# Shaping an antibody Fv against a nucleoid-associated protein

The starting design is an antibody Fv modelled across two helical stretches of a nucleoid-associated protein from Rhodymeniophycidae red algae.

Target sequence: MDAMKKAQEFTSVAKDLQEQLKNTEIEASVRDGQVTVVMTAQQVPVSVTVSDELVAMGSDEVSKAVTEGVIAAHGKSSEYMKEKMGSLTKDFGIPQPPMQ

Starting design: VH: EVQLQQFGAELVKPGASVKISCKASGYTFDDYFLDWVKQSHGKSLEWIGDILPESGVGVYNQKFKGKATLTVDKSSSTAYMELRSLTSEDTAIYYCARKEKNILAHWGQGTSVTVSS VL: DIVMTQSPSSLSVSAGEKVTMSCKSSQSLGEFKELGQGRAWYQQKPGQPPKLLISGQQNPASGVPDRFTGSGSGTDFTLTISSVQAEDLAVYYCQNSFLVRLTFGAGTKLELK

The predicted pose of the binder on its target:
């Protein structure tokens, strides 16, 4: 009974955490602010902003810089989720699943 | 042993910006989230957001998006909060605190920000 | 966001009396000890920063006297001071530390008669 209640509580709390992460925004900027990428803490893209200066450098440079920004934002978003899920699983005494 | 040093007071004009600091010592700065908390005029505490110095990742309370910007300088073990477009509603004491298992166990002494004409 | 509602807003008691103050959250913060970091109580004396008093259901911070106890689960939490002393004059805040966004109650001010 207590083990079943603990499992049900973990599932409910993990669902609440994922909903909060879905509504949490993570920002990364590269090239001294020429590209800013926003993702949710579930690695869903929200926006990309590119400066006029970068656009003037041509599509090849824009493509490279946007790729850098997406990688950076994805990395920060993934780390944030890992920290919050890891803290939760530790609180429940559950080994953190391998991520990657 | 864990210490978070803040300086006491800032007097600023409406519309200006202020950047306040929180210098950490006694622990590995990069490894813990630092949180910022606002306290207005004998009122309750409001969580502003957090930042992890290792990566610079953090999140903001939606109420403070556009108002506050959190940064860190790892080489000096110092966290910063910049408040922009100041109004009288920003007059408050601002604390930094180290987050441990989602609890704020260590607090700075706070910086009083007063916005007046 | 999870709203934390504290009551009463103030208490005026004599030294040595038992006091109880309450905090309600707008949603469950969990019912098991494993969620011990989902809530907290803080003490704030005049001119000082808040000081962690109790984390989770009943985990006192270092140096907290035995007269301070926490209890409750789900949405209903209490802080009890078994025999109030003059040094306990402060404002007490409960906190939601559940998951990502932290919120605080409005506080309960403890005064001596």
């Amino acid at each position: 009974m207590d083990a079943m209640k603990k499992a049900q509580e973990f599932t409910s709390v993990a669902k609440d955490l994922q909903e909060q992460l879905k509504n949490t925004e993570i920002e990364a900027s590269v090239r001294d602010g020429q590209v800013t990428v926003v993702m949710t803490a579930q690695q869903v893209p929200v926006s990309v902003t590119v400066s006029d200066e970068l656009v003037a450098m041509g599509s090849d440079e824009v493509s490279k810089a946007v790729t850098e920004g997406v990688i950076a934002a994805h990395g920060k978003s993934s780390e944030y989720m890992k920290e919050k899920m890891g803290s939760l699983t530790k609180d429940f005494g559950i080994p953190q699943p391998p991520m990657q | 042993e864990v210490q978070l040093q803040q300086f006491g007071a800032e007097l600023v004009k409406p519309g200006a910006s202020v950047k306040i600091s929180c210098k950490a010592s006694g622990y590995t700065f990069d490894d813990y989230f630092l949180d910022w908390v606002k306290q207005s005029h004998g009122k309750s505490l409001e969580w502003i957001g957090d930042i992890l110095p290792e990566s610079g990742v953090g999140v903001y309370n939606q109420k403070f998006k556009g108002k506050a910007t959190l940064t860190v300088d790892k080489s000096s073990s110092t966290a910063y909060m910049e408040l922009r477009s100041l109004t009288s509603e920003d007059t408050a004491i601002y604390y930094c605190a180290r987050k441990e298992k989602n609890i704020l166990a260590h607090w700075g002494q706070g910086t009083s920000v007063t916005v007046s004409s | 966001d999870i709203v934390m509602t504290q009551s009463p807003s103030s208490l005026s008691v004599s030294a040595g009396e038992k006091v109880t103050m309450s905090c309600k959250s707008s949603q469950s913060l969990g019912e098991f000890k494993e969620l011990g970091q989902g809530r907290a109580w803080y003490q704030q004396k005049p001119g000082q920063p808040p000081k962690l008093l109790i984390s989770g259901q009943q985990n006192p911070a270092s140096g907290v006297p035995d007269r301070f106890t926490g209890s409750g689960s789900g949405t209903d939490f209490t802080l009890t001071i078994s025999s109030v002393q003059a040094e306990d004059l402060a404002v007490y805040y409960c906190q939601n530390s559940f998951l990502v966004r932290l919120t605080f109650g409005a506080g309960t001010k403890l005064e001596l008669k």

Numbering is sequential along each chain. Binder residues are labelled VH or VL, and unlabelled residues belong to the target. The VL loops lie mainly along the N-terminal helix, with VL F98 on V13 and VL L99 on D16, L17 and Q20. On the other side, VH F33, VH V57 and VH V59 gather around Y80 of the C-terminal helix.

All structures and outcomes here come from computational prediction, and none has been confirmed by experiment. Each trial mutates the parent sequence, meaning the best design so far, and is compared with it.

## CDR-L3 and its surroundings

Trial 1 combines VH S55→K, VL E31→L and VL F98→Y, and is predicted to bind better than the parent sequence. VL Y98 keeps the ring contact with V13 and adds a hydrogen bond to D16, plus a backbone one to Q20. VH K55 rests against E79, which the serine only grazed, while VL L31 makes no lasting contact. Nearby, VL K33 gains a salt bridge to D16 and VL E34 loses one to K6. The credit cannot be divided, and all three mutations carry forward.

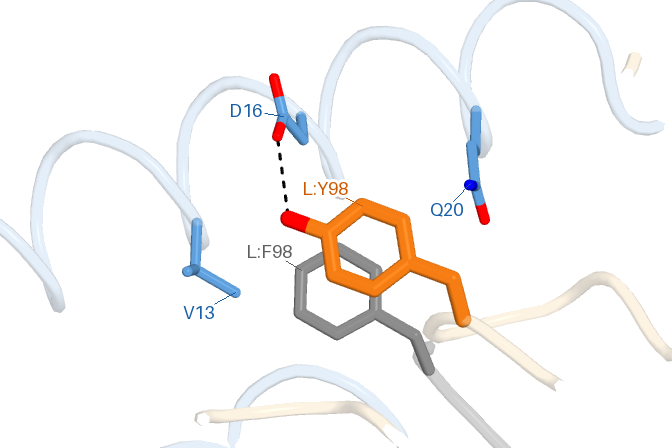
VL F98→Y beside V13, D16 and Q20, with the old side chain gray, the new one orange and target residues blue. Each close-up shows one of several predicted models, with close polar atoms joined by dashes; the text follows the consensus of the predictions, so the two can differ.

In trial 2, there is reason to expect that VL V100→I strengthens binding. The valine touches Q20 and Y80, with a backbone hydrogen bond to Q20. Isoleucine gives up that bond and Y80 but packs against L17, Q20 and K84, so its extra carbon may better fill the space between the helices. It joins the parent sequence.

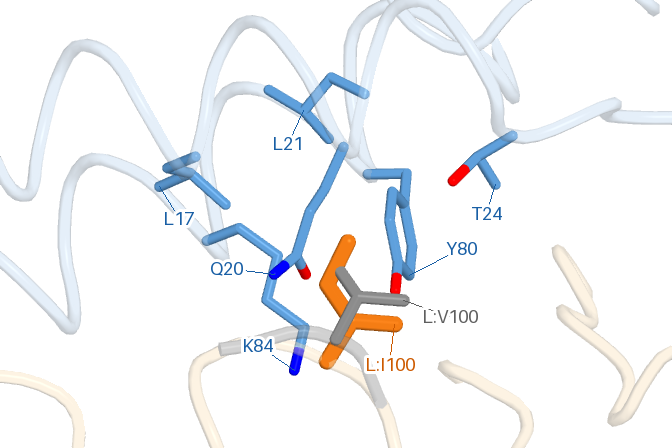
VL V100→I among L17, Q20, Y80 and K84.

## CDR-H2 against the C-terminal helix

Trial 3, VH V57→I, likely makes a much looser binder. The valine sits among I26, K76 and Y80, whereas isoleucine trades I26 for E79. VH L52 also leaves E79, and VH K55 leaves G75 and K76. The added bulk may unsettle the loop.

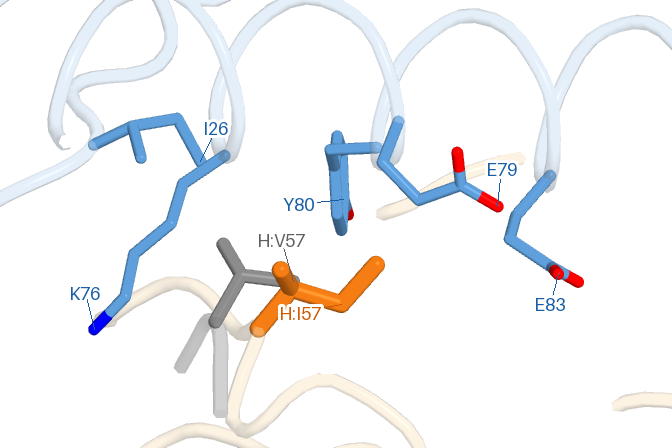
VH V57→I near I26, K76, E79 and Y80.

In trial 4, VH L52→N is predicted to bind far worse than the parent sequence. Leucine lies against E79 and E83, but asparagine only brushes E83, and VH F33 loses Y80, E83 and K84. Even glutamates offer nonpolar stems, which leucine probably covers better than a polar amide does.

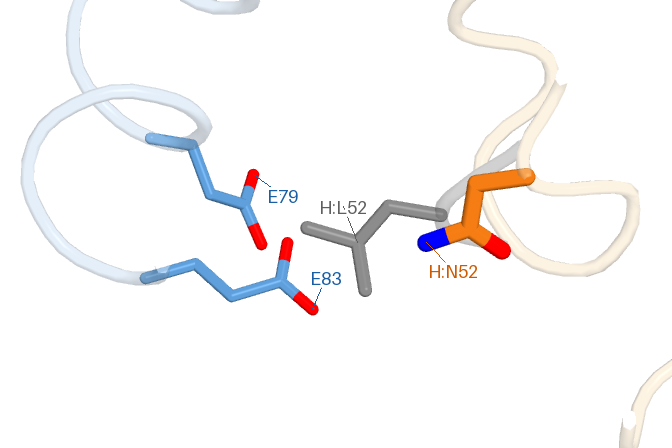
VH L52→N beside E79 and E83.

## The VL loops along the N-terminal helix

Trial 5 brings together VL E34→D, VL Y98→R and VL L99→I, which are expected to weaken binding. VL R98 forms a salt bridge with D16 but abandons V13, while VL K33 loses its own bridge to D16. VL I99 keeps only L17 of leucine's broad contact patch, and VL D34 drops a backbone hydrogen bond to E9. The new charge pair seemingly cannot offset these losses.

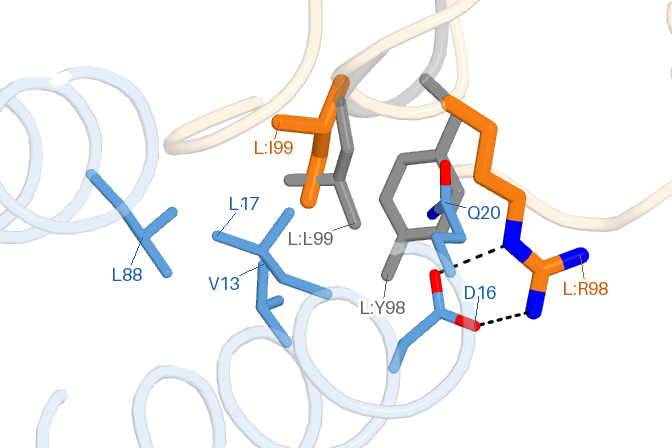
VL L99→I and VL Y98→R near V13, D16, L17 and Q20.

Trial 6, VL Y98→W, likely loosens binding. Tryptophan still covers V13 and D16, but the hydrogen bond to D16 disappears and VL L99 slips off V13. This suggests that tyrosine's hydroxyl and smaller ring both suit the site.

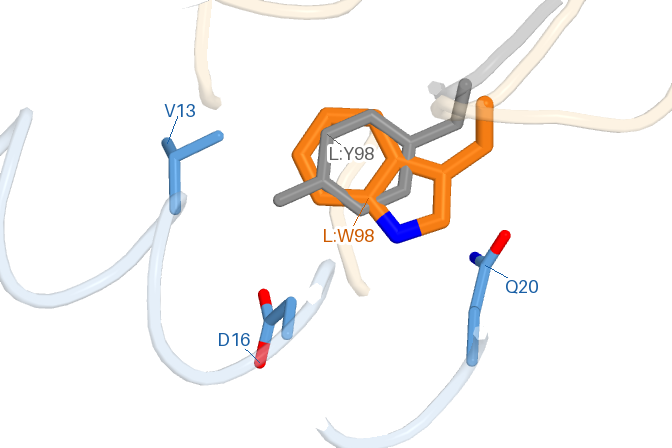
VL Y98→W beside V13, D16 and Q20.

Trial 7 combines VH D50→N, VL L35→A and VL I100→L, and is predicted to bind far worse than the parent sequence. The variant cannot be placed reliably, so its contacts are unknown. In the parent, VH D50 is peripheral and VL I100 spans the helices, while VL L35 nestles among E9, F10, V13, L88, D91 and F92. Shrinking that leucine is a plausible but untested culprit.

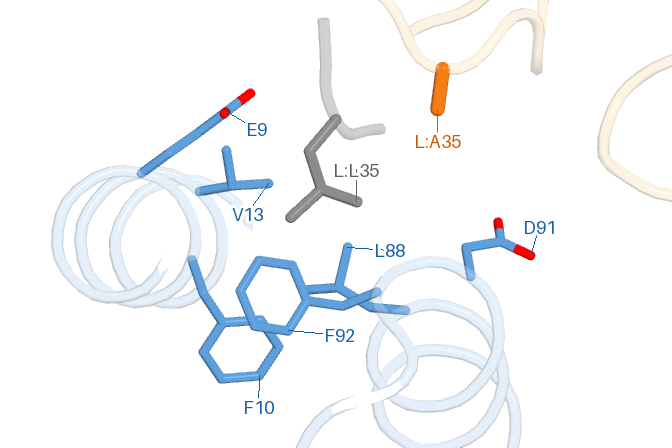
VL L35→A near F10, V13, L88 and F92, with the variant laid onto the parent's pose.

## The strand edge and the aromatic pocket

In trial 8, VH V57→D is expected to leave binding about the same. The pose shifts, and aspartate keeps I26, leaves Y80, forms a salt bridge with K76 and hydrogen-bonds to the E27 backbone. VH G58 and VH Y60 gain backbone bonds to E25 and N23, while VH F33 loses its packing. Polar gains appear to balance the losses, and the parent sequence stays.

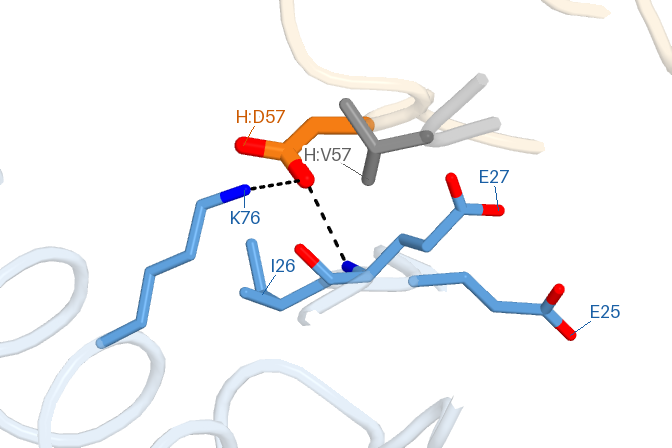
VH V57→D near E25, I26, E27 and K76, with the parent laid onto the new pose.

Trial 9, VL L35→Y, likely gives a looser binder. Tyrosine retains E9, D91 and F92 but misses F10, V13 and L88. A flat, hydroxyl-tipped ring probably fits this hydrophobic pocket less well than branched leucine.

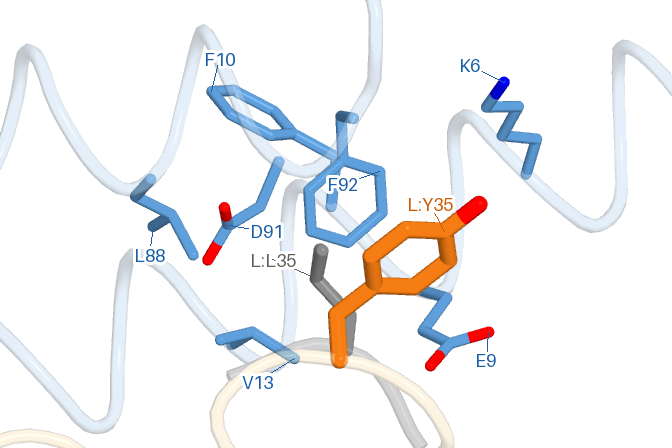
VL L35→Y among E9, F10, V13, L88, D91 and F92.

## Across the VH and VL surfaces

Trial 10 makes VH E54→R, VL K33→Y and VL I100→N, and is predicted to bind far worse than the parent sequence. In a shifted pose, VH R54 pairs with E83 where the glutamate touched E79. VL Y33 reaches F92 but forfeits lysine's bonds to S12 and D16, and VL N100 retains only K84. Either VL mutation could contribute to the decline.

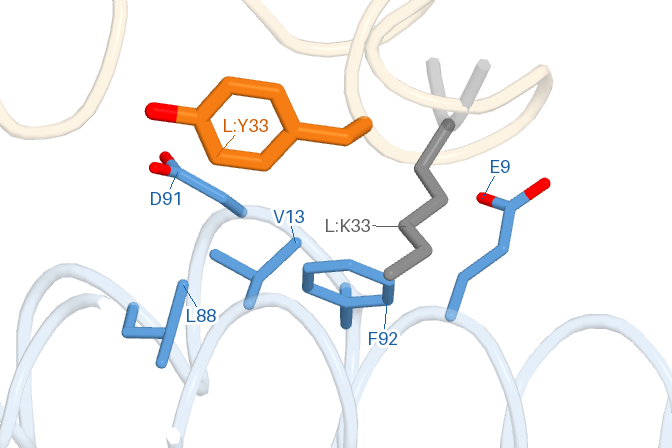
VL K33→Y near E9, V13 and F92, with the parent laid onto the new pose.

In trial 11, there is reason to expect that VH G56→S, VL L35→G and VL L99→F weaken binding. VH S56 adds a backbone hydrogen bond to K76, and VL F99 keeps leucine's contacts while reaching L88. VL G35, however, has no side chain to fill its pocket, which may outweigh both additions.

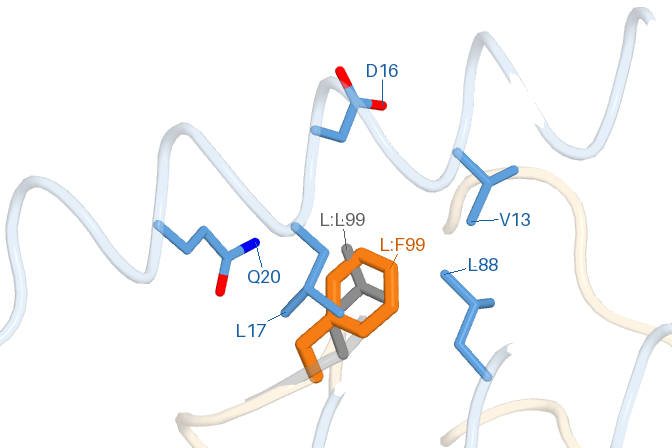
VL L99→F among V13, D16, L17, Q20 and L88.

Trial 12, with VH K55→L, VH G56→S and VL I100→L, likely makes a much looser binder. VL L100 keeps isoleucine's packing partners. VH L55 loses lysine's packing on G75, K76 and E79, though it and VH S56 make backbone bonds to K76 and E27, respectively. The pose shifts and VH F33 leaves Y80 and E83, hinting that the trouble lies on the VH side.

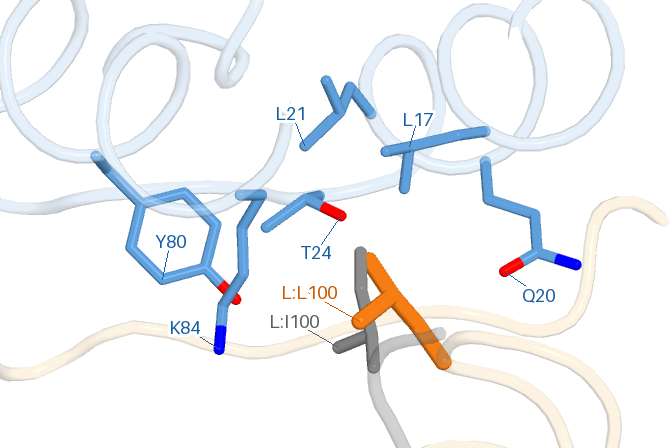
VL I100→L among L17, Q20 and K84.

Trial 13 combines VH L52→K, VH K55→Q and VH V57→Y, and is predicted to bind far worse than the parent sequence. VH K52 and VH Q55 both exchange their packing for polar bonds to E83, while VH Y57 keeps valine's partners. The pose moves and VH F33 loses Y80 and K84, so the new bonds may come at the cost of overall fit.

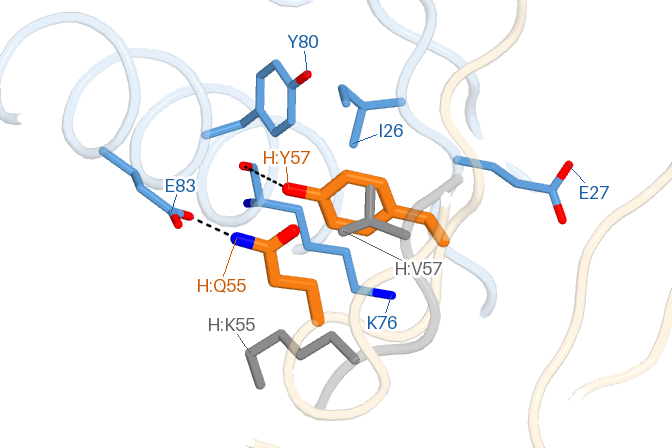
VH V57→Y and VH K55→Q near I26, K76, Y80 and E83, with the parent laid onto the new pose.

In trial 14, VH G58→N, VL L35→G and VL Y98→W are expected to weaken binding greatly. VH N58, like the glycine, only skims I26. VL G35 vacates its pocket, and VL W98 holds V13 but loses D16 and Q20. These losses may compound, although the asparagine's share is unknown.

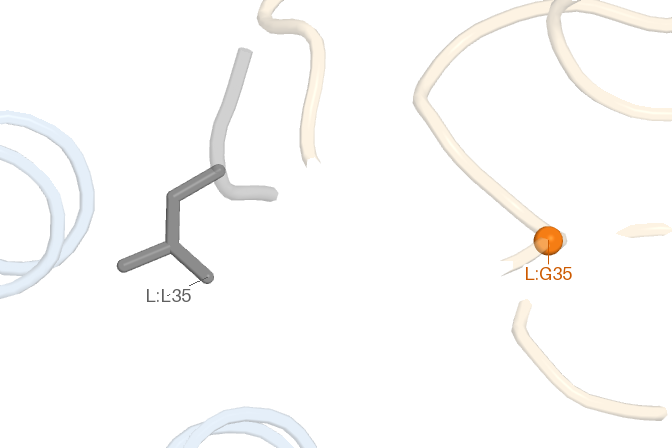
VL L35→G with the parent laid onto the new pose and no target residue close enough to draw.

Trial 15, with VH D50→L, VH L52→E and VH V57→K, likely gives a far looser binder. No reliable pose emerges, so contacts cannot explain the result. In the parent's arrangement, glutamate would face E79 and E83 and lysine would face K76, making charge repulsion a reasonable guess.

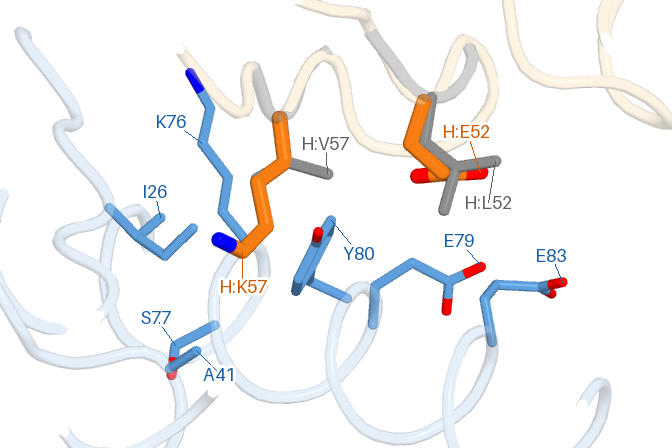
VH V57→K and VH L52→E near K76, E79, Y80 and E83, with the variant laid onto the parent's pose.

## The whole interface

The best design comes from trial 2 and carries VH S55→K, VL E31→L, VL F98→Y and VL V100→I. It has a confidently modelled interface and is predicted to bind far better than the start.

Final design: VH: EVQLQQFGAELVKPGASVKISCKASGYTFDDYFLDWVKQSHGKSLEWIGDILPEKGVGVYNQKFKGKATLTVDKSSSTAYMELRSLTSEDTAIYYCARKEKNILAHWGQGTSVTVSS VL: DIVMTQSPSSLSVSAGEKVTMSCKSSQSLGLFKELGQGRAWYQQKPGQPPKLLISGQQNPASGVPDRFTGSGSGTDFTLTISSVQAEDLAVYYCQNSYLIRLTFGAGTKLELK

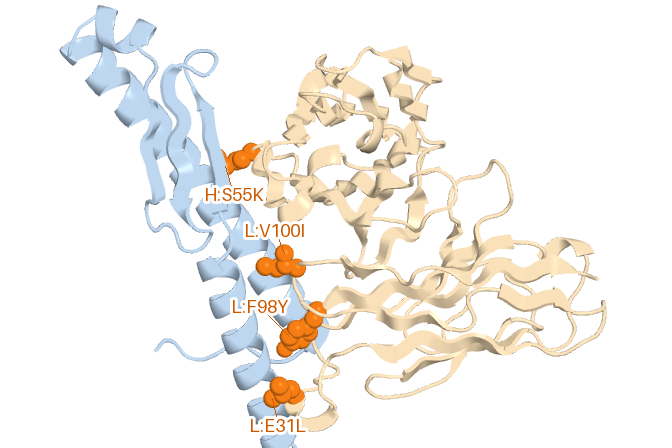
The final complex, with the target pale blue, the binder pale orange and the mutated side chains as orange spheres.

On VL, the predictions favor leucine at 35 for the pocket of F10, V13, L88 and F92, tyrosine at 98 to cover V13 and bond to D16, and isoleucine at 100 between L17 and K84. VL K33 and VL L99 complete this surface, though neither is tested alone.

On VH, they favor leucine at 52 against E79 and E83, and a compact residue at 57, where valine and aspartate fare about equally. VH F33, VH K55 and VH V59 supply further packing along the C-terminal helix.

The predictions argue against shrinking or enlarging VL L35, tryptophan at VL 98, polar residues at VH 52 and extra bulk at VH 57. A new salt bridge that displaces close packing brings no predicted gain in these trials.